The target, an exonuclease domain-containing protein from unclassified Thermoplasmatales, is modelled with this sequence: MAYLFFDTETTGLPSGPTSDYQNWPRIIQIAWLLIDENETIKSKNSYIIRPEGYKIPQRVIKIHGITTKRAMEEGVALDYALHRFLSDSNYAKVLVAHNIAYDYGVIRGEMQRKKIPDFLKGYSQFCTMTSKPVLDYCKNFRSNGSRQCPSLSELYILLFGEKLVNAHDALIDAEACANCFFELKRIGLV

The starting design is a 64-residue minibinder: QSEVEELLKKFKSDDDPSDDEAKKILRKILKEFGFTDEEIENMFEFNDFTNMRLFPFVLKFLKF

Here is the predicted structure of the unmutated complex.
């Protein structure tokens, strides 16, 4: 059994009905880890994506630090990164992300733009932000018992007692997500 | 950045905000990150705010 942990940096938020792929933001960076039940990393990837006919908005550059110039110089073609991601997904049974509805939605939007079938459809999913075990865990540390979803940084502190050093980098965040998932599994909640 | 963190603390407080209060907080956060009023209103119009779907997306996108 293997898990696919992933994270993206993007150009924003959905701009309209989420059923329309054109309303989803574009991927600027995608990162993932393929990790088995023994916590052995089988694959570890990070790609900056070359923008296709758009400039990266300044507001998102403030978040992730990836300029249009950098993405053009260091980035790979979107379809190359998507095919590498999907190739590794063939070895996974569970997709895991922090707010997987967001990252899967963004990735699916890119697949539709490239006319790539959704090979991820029907995969089991776990969300480190919104899944019931996570919400139940977090509420135990809140004075009012709130079930509000955690940020990745909040979840990391609750599980490890250490501040996540967050560079707003998709690979660092995907690794932190994986660490959180396996700690939840170790303590019997997943 | 500092003002955004204060707004997020208010939104994540021990008291769940009303839909109107949550929208006010989210507008302030999104404006601080340079979203226009039109972009923000489109987000509110097309997303079910009462289920708090927009807040998890915003929290995820901003990587707090």
């Amino acid at each position: 059994m293997a898990y696919l942990f992933f994270d993206t940096e993007t150009t924003g938020l959905p701009s309209g009905p989420t059923s329309d792929y054109q309303n989803w933001p574009r991927i600027i960076q995608i990162a993932w880890l393929l990790i088995d039940e023994n916590e052995t990393i089988k694959s570890k990837n990070s790609y900056i994506i070359r923008p296709e006919g758009y400039k990266i908005p300044q507001r998102v550059i403030k978040i992730h630090g990836i300029t249009t110039k950098r993405a053009m110089e260091e980035g790979v073609a979107l379809d190359y990164a998507l095919h590498r991601f999907l190739s590794d997904s063939n070895y996974a049974k569970v997709l895991v992300a922090h707010n997987i509805a967001y990252d899967y939605g963004v990735i699916r939007g890119e697949m539709q733009r490239k006319k790539i079938p959704d090979f991820l459809k029907g995969y089991s999913q776990f969300c480190t932000m919104t899944s019931k075990p996570v919400l139940d865990y977090c509420k135990n540390f809140r004075s009012n018992g709130s079930r509000q979803c955690p940020s990745l940084s909040e979840l990391y502190i609750l599980l490890f007692g250490e501040k996540l050093v967050n560079a707003h980098d998709a690979l660092i965040d995907a690794e932190a997500c994986a660490n959180c998932f396996f700690e939840l599994k170790r303590i019997g909640l997943v | 950045q500092s003002e955004v963190e204060e707004l997020l603390k208010k939104f994540k407080s021990d008291d769940d905000p009303s839909d109107d209060e949550a929208k006010k907080i989210l507008r302030k956060i999104l404006k601080e990150f340079g979203f226009t009023d039109e972009e923000i209103e489109n987000m509110f119009e097309f997303n079910d705010f009462t289920n708090m779907r927009l807040f998890p997306f915003v929290l995820k996108f901003l990587k707090f």

The site on the target combines an acidic cluster (D7, E9, D103, D173), a largely nonpolar surface (L13, P14, W24, I63, Y102) and a loop spanning R142 to C149. The binder meets it mainly through helix 4 and the tail that follows. All structures and binding effects described here are computed, not measured.

## Variant 1: L62→F + K63→Q

Binder L62, in helix 4, grazes target I63 and H168, while K63, in the tail, forms salt bridges with target D7, E9 and D173. The pair is predicted to be damaging, and the starting design remains the running best. No reliable pose emerges, so contacts cannot explain the loss.

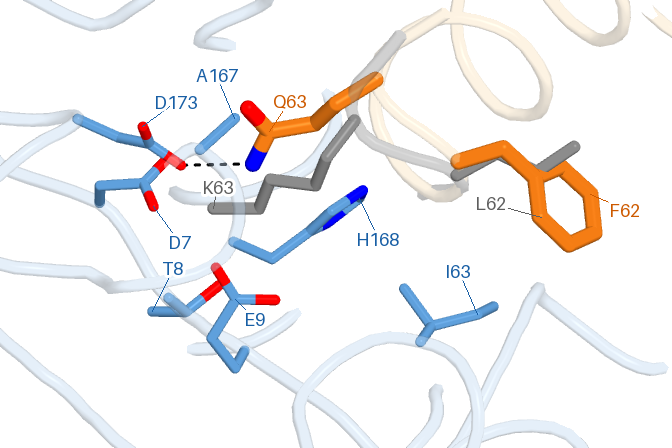
L62→F + K63→Q near target D7, E9, I63, H168 and D173, with old side chains gray, new ones orange and target residues blue. In every panel, a dashed line is a polar contact in that particular model; the text counts only contacts that most of the models share.

## Variant 2: P56→N

In helix 4, binder P56 makes a backbone hydrogen bond to target N99 and rests on C149. The modelled interface improves, and N56 is carried forward. It keeps those contacts and adds target M129, while binder D48 gains hydrogen bonds to target T18 and contacts with target S151 lapse. Removing the rigid proline may let the helix settle differently.

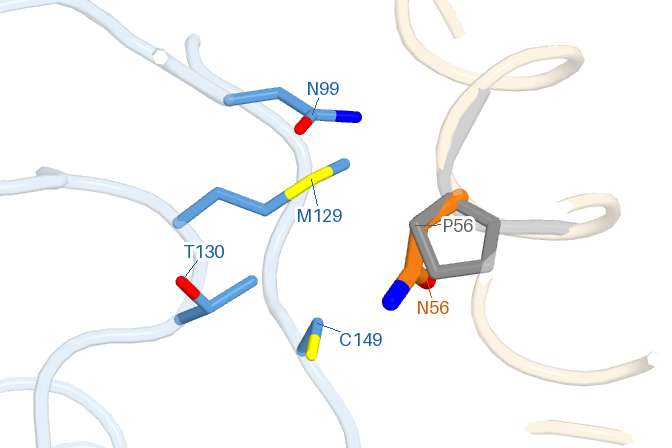
P56→N with target N99, M129, T130 and C149.

## Variant 3: F33→V

Binder F33, in helix 2, lies lightly against target R59 and I63. Valine brings a predicted gain and joins the running best. It only brushes R59, but binder L59 and F64 recover their contacts with target S151, and K63 bonds to the backbone of target T8. A smaller side chain may let the tail seat more closely.

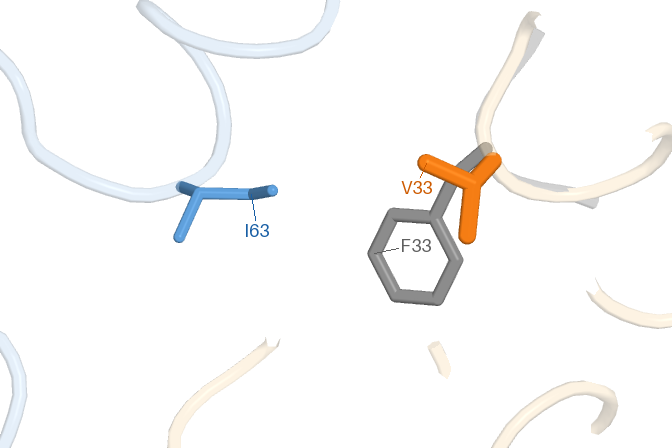
F33→V beside target I63.

## Variant 4: M43→I + F46→K + N47→G

In binder helix 3, M43 contacts target L13 and F46 covers target G16 and P17; the loop residue N47 has no steady partner. This variant is expected to be a stronger binder, and all three substitutions are kept. The new residues only skim the target's L13–P17 stretch, so the contacts neither explain the gain nor single out its source.

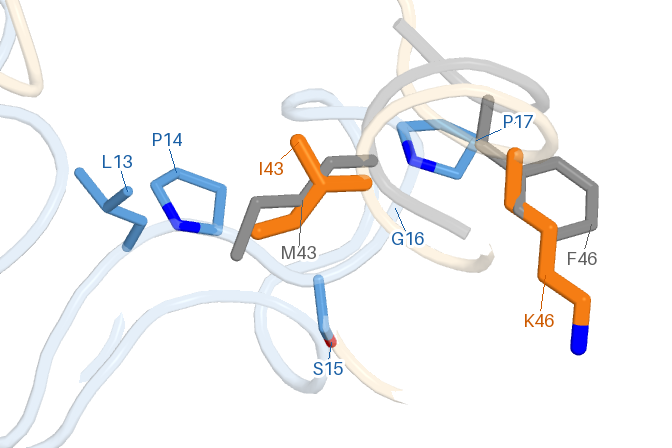
M43→I and F46→K along target L13 to P17.

## Variant 5: F11→Y + V58→I + L62→W

Binder F11, in helix 1, makes glancing contact with target Q148, as V58 and L62 in helix 4 do with target L13 and I63. The predicted loss is large, and the set is discarded. The variant cannot be placed with confidence. Tryptophan may be too bulky here, but its effect is not isolated.

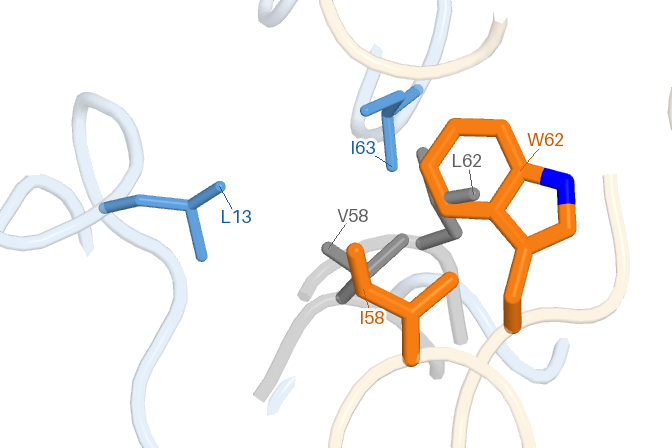
V58→I and L62→W near target L13 and I63, with the variant laid onto the earlier design's pose.

## Variant 6: D14→N + F49→L

Both positions lie in binder loops: D14 by now lacks a stable contact, and F49 rests on target P14 and T18. Together the substitutions are predicted to be advantageous, giving a new running best. L49 retains T18, binder F11, K12 and N14 make backbone hydrogen bonds to target R142, and D15 bonds to target S143. A closer hold on this loop plausibly contributes, though neither substitution can be credited alone.

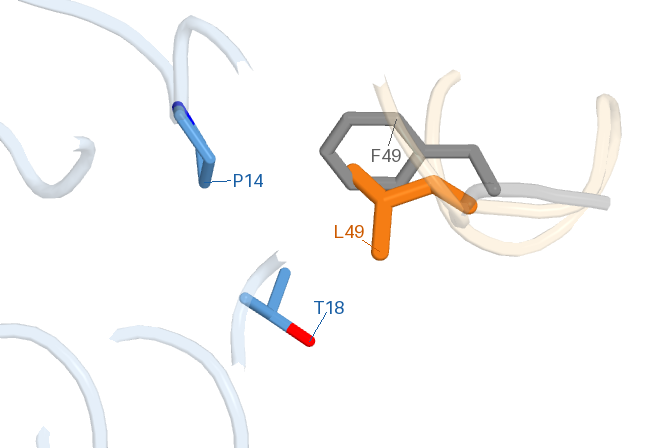
F49→L with target P14 and T18.

## Variant 7: K63→P

Binder K63 pairs with target D7, E9 and D173 and bonds to the T8 backbone. With proline, the modelled interface deteriorates sharply, so lysine stays. P63 merely grazes target H168, and the distant backbone bonds to target R142 also disappear. Lost charge, a constrained backbone or both could be responsible.

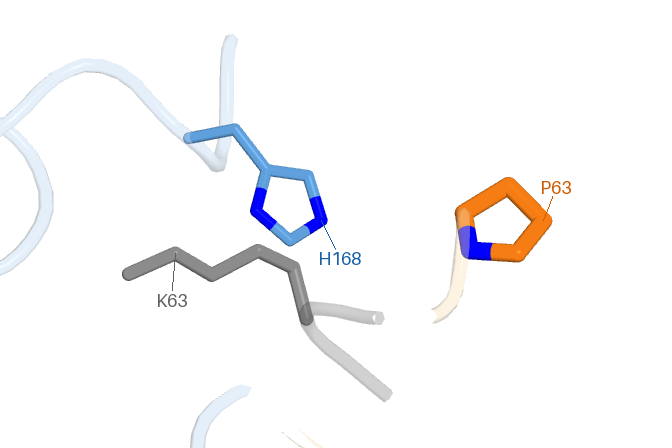
K63→P near target H168, with the old binder laid onto the new pose.

## Variant 8: N14→Y + F35→L + F57→Y

In the binder's loops, N14 bonds to target R142 and F35 contacts target L13 and R59. In helix 4, F57 nests among target P14, W24, N99, A101 and Y102. The combination is expected to hurt and is dropped. Y14 keeps its backbone bond, but L35 loses L13 and Y57 loses A101. Poorer nonpolar packing is a possible cause.

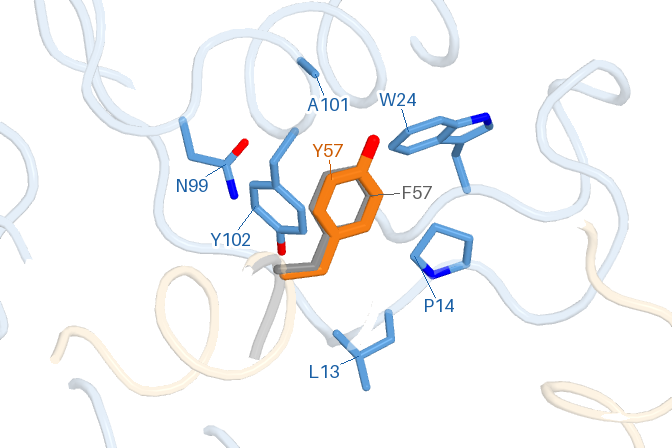
F57→Y among target P14, W24, N99, A101 and Y102.

## Variant 9: K10→E

Binder K10, in helix 1, has no lasting contact with the target. The charge reversal is predicted to be tolerated, leaving the running best unchanged. E10 also finds no partner, which probably explains the indifference.

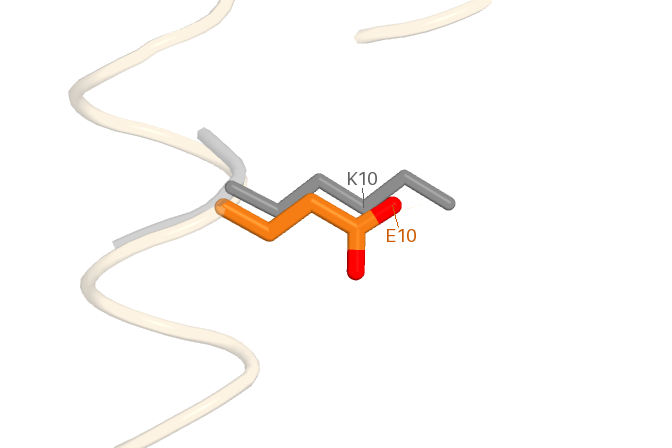
K10→E, with no target residue close enough to be drawn.

## Variant 10: K12→F

From helix 1, binder K12 forms a salt bridge with target E154 and backbone hydrogen bonds with R142 and Q148. The variant is expected to be a weaker binder and is not kept. F12 only leans on Q148, and neighbouring bonds to target R142 and S143 vanish. The lysine's charge may help anchor this whole segment.

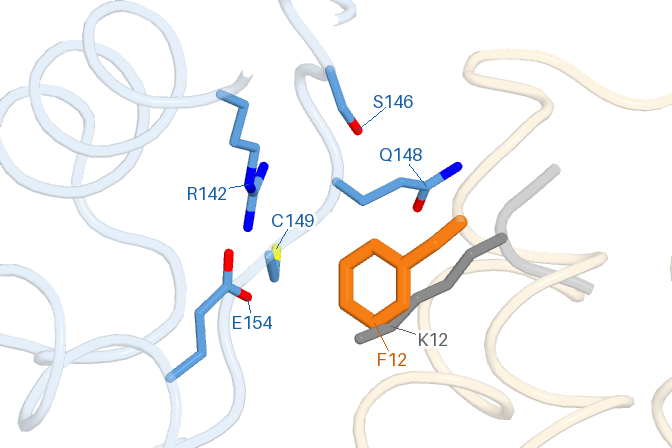
K12→F with target R142, Q148 and E154.

## Variant 11: K63→Q

Binder K63, which reaches into the target's acidic cluster, now becomes glutamine with no accompanying change. The modelled interface fares about the same, and the running best stands. Q63 gives up the salt bridges and just brushes target A167 and H168. The charge thus appears dispensable, pointing to proline's backbone constraint in variant 7 and, less securely because the background differs, to L62→F in variant 1.

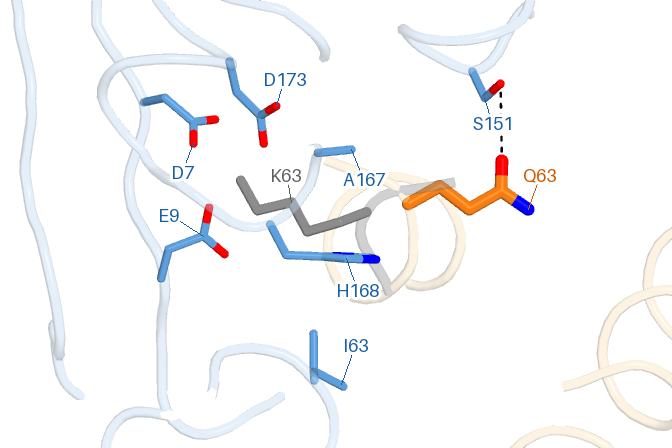
K63→Q with target D7, E9, A167, H168 and D173.

## Variant 12: N56→M + F57→E

Binder N56 contacts target N99, M129 and C149, while F57 fills the pocket around target W24 and Y102. A large predicted loss follows, and neither substitution is retained. M56 preserves its predecessor's contacts and adds target T130, whereas E57 keeps only Y102. A carboxylate in a nonpolar pocket is the likelier cause, although the two effects are not separated.

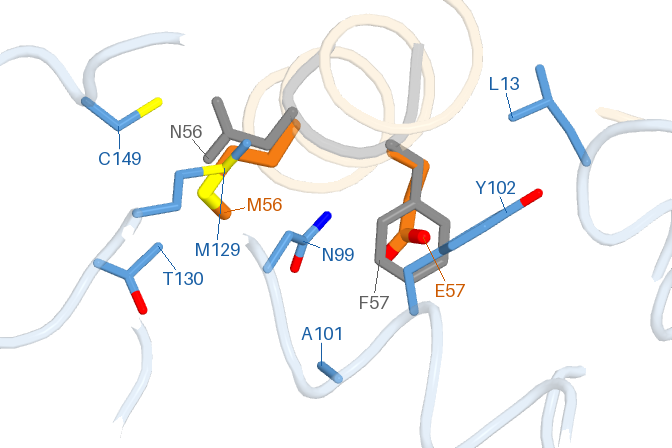
N56→M + F57→E with target N99, Y102, M129, T130 and C149.

## Variant 13: L62→M

At the end of helix 4, binder L62 scarcely reaches target I63. Methionine is predicted to be neutral and is not adopted. M62 sits more firmly against I63, but binder F61 loses its own contact there, so the changes may offset each other.

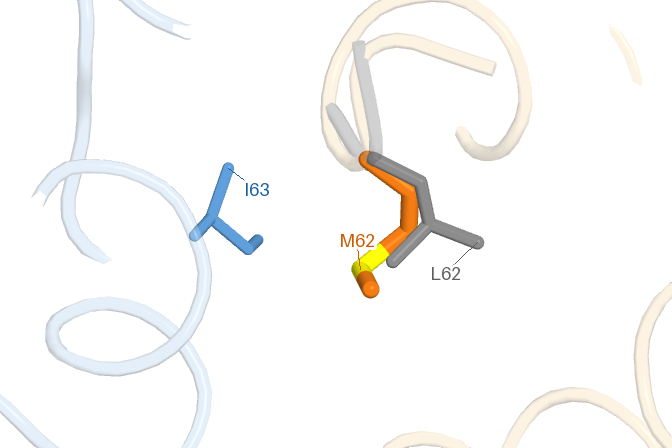
L62→M beside target I63.

## Variant 14: K60→L

Binder K60, in helix 4, forms salt bridges with target D7 and D103, bonds to the H98 backbone and lies along N99 and Y102. Leucine is predicted to be damaging, so K60 remains. L60 contacts target H98, N99 and Y102 without any of the polar bonds, suggesting that packing cannot replace the charged tip here.

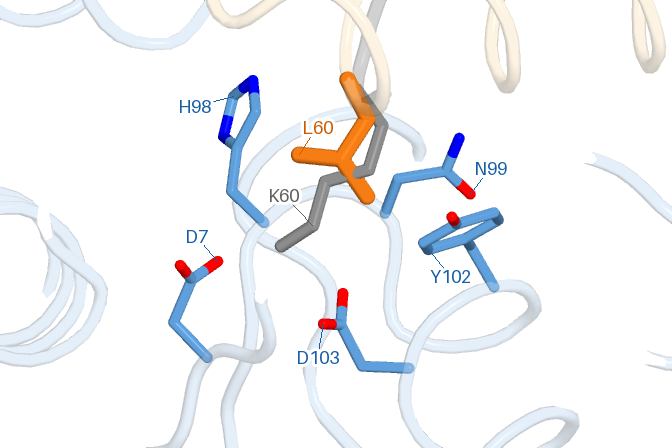
K60→L with target D7, H98, N99, Y102 and D103.

## Variant 15: I43→M

Binder I43 rests on target L13 in the running best, and this substitution restores the original residue. No clear gain or loss is predicted, and isoleucine stays. M43 also contacts L13, although the backbone bonds to target R142 lapse elsewhere. Either nonpolar side chain seems adequate.

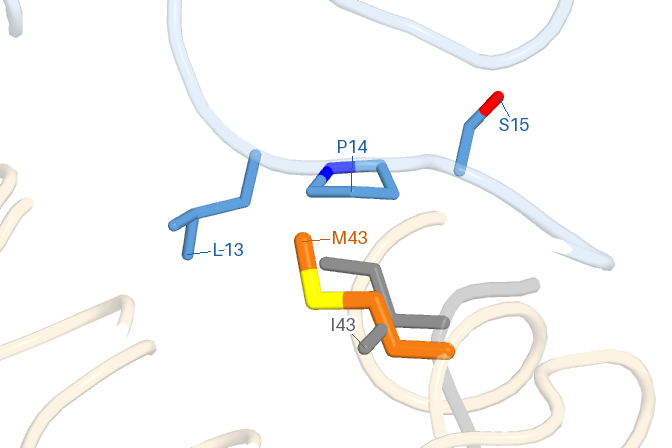
I43→M with target L13, P14 and S15.

## Variant 16: D16→H

The binder loop residue D16 makes marginal contact with target N144. Histidine is expected neither to help nor to hurt, and is not carried forward. H16 has no steady partner, and nearby binder residues exchange bonds to target R142 for others to S146 and Q148. This loop may allow several comparable arrangements.

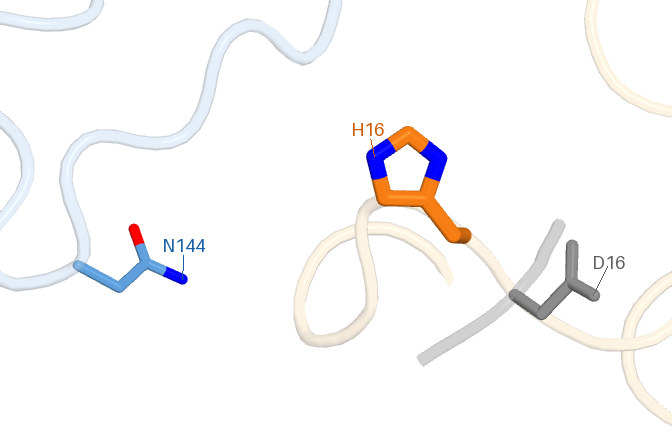
D16→H near target N144.

## Variant 17: F57→M

Binder F57 sits against target P14, W24, N99, A101 and Y102. Methionine is predicted to be tolerated, without displacing the running best. M57 holds P14, W24 and Y102, suggesting that nonpolar bulk matters more here than an aromatic ring.

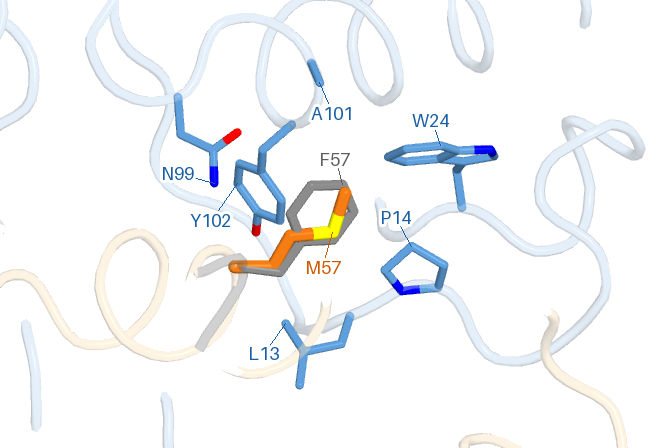
F57→M among target P14, W24, N99, A101 and Y102.

## The final design and what the target favors

The overall best is variant 6, which carries D14→N + F33→V + M43→I + F46→K + N47→G + F49→L + P56→N. Its interface is modelled with confidence, and it is expected to be a much stronger binder than the starting design.

Its sequence is: QSEVEELLKKFKSNDDPSDDEAKKILRKILKEVGFTDEEIENIFEKGDLTNMRLFNFVLKFLKF

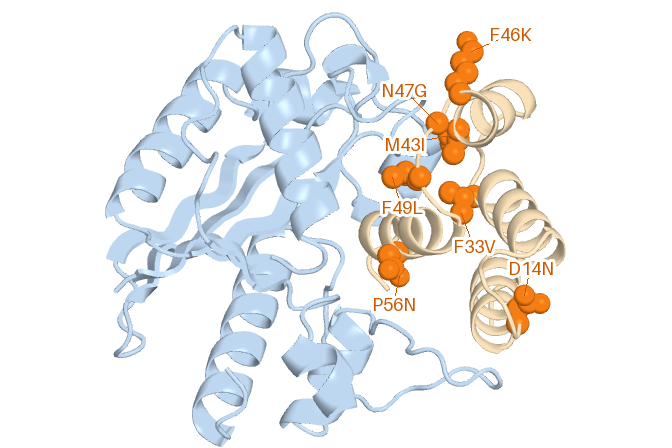
The final complex, with the target pale blue, the binder pale orange and side chains that differ from the start as orange spheres.

The predictions favor an interface carried by binder helix 4. Position 57 suits a sizeable nonpolar side chain, phenylalanine or methionine, against target P14, W24 and Y102. Position 60 favors lysine facing target D7 and D103, and position 56 prefers asparagine to proline. Binder F61 covers target L13, V60 and I63, though no variant tests it. Outside this helix, the models favor lysine at binder position 12 opposite target E154 and valine over phenylalanine at 33, and they accept isoleucine or methionine at 43.

The predictions argue against replacing binder K12 or K60 with nonpolar residues, and against proline at 63. On evidence from combined substitutions only, they also disfavor glutamate at 57 and aromatic residues at 62. Binder positions 10 and 16 accept the changes tried, and 63 accepts glutamine despite losing its salt bridges, so a prominent modelled contact is not always a necessary one.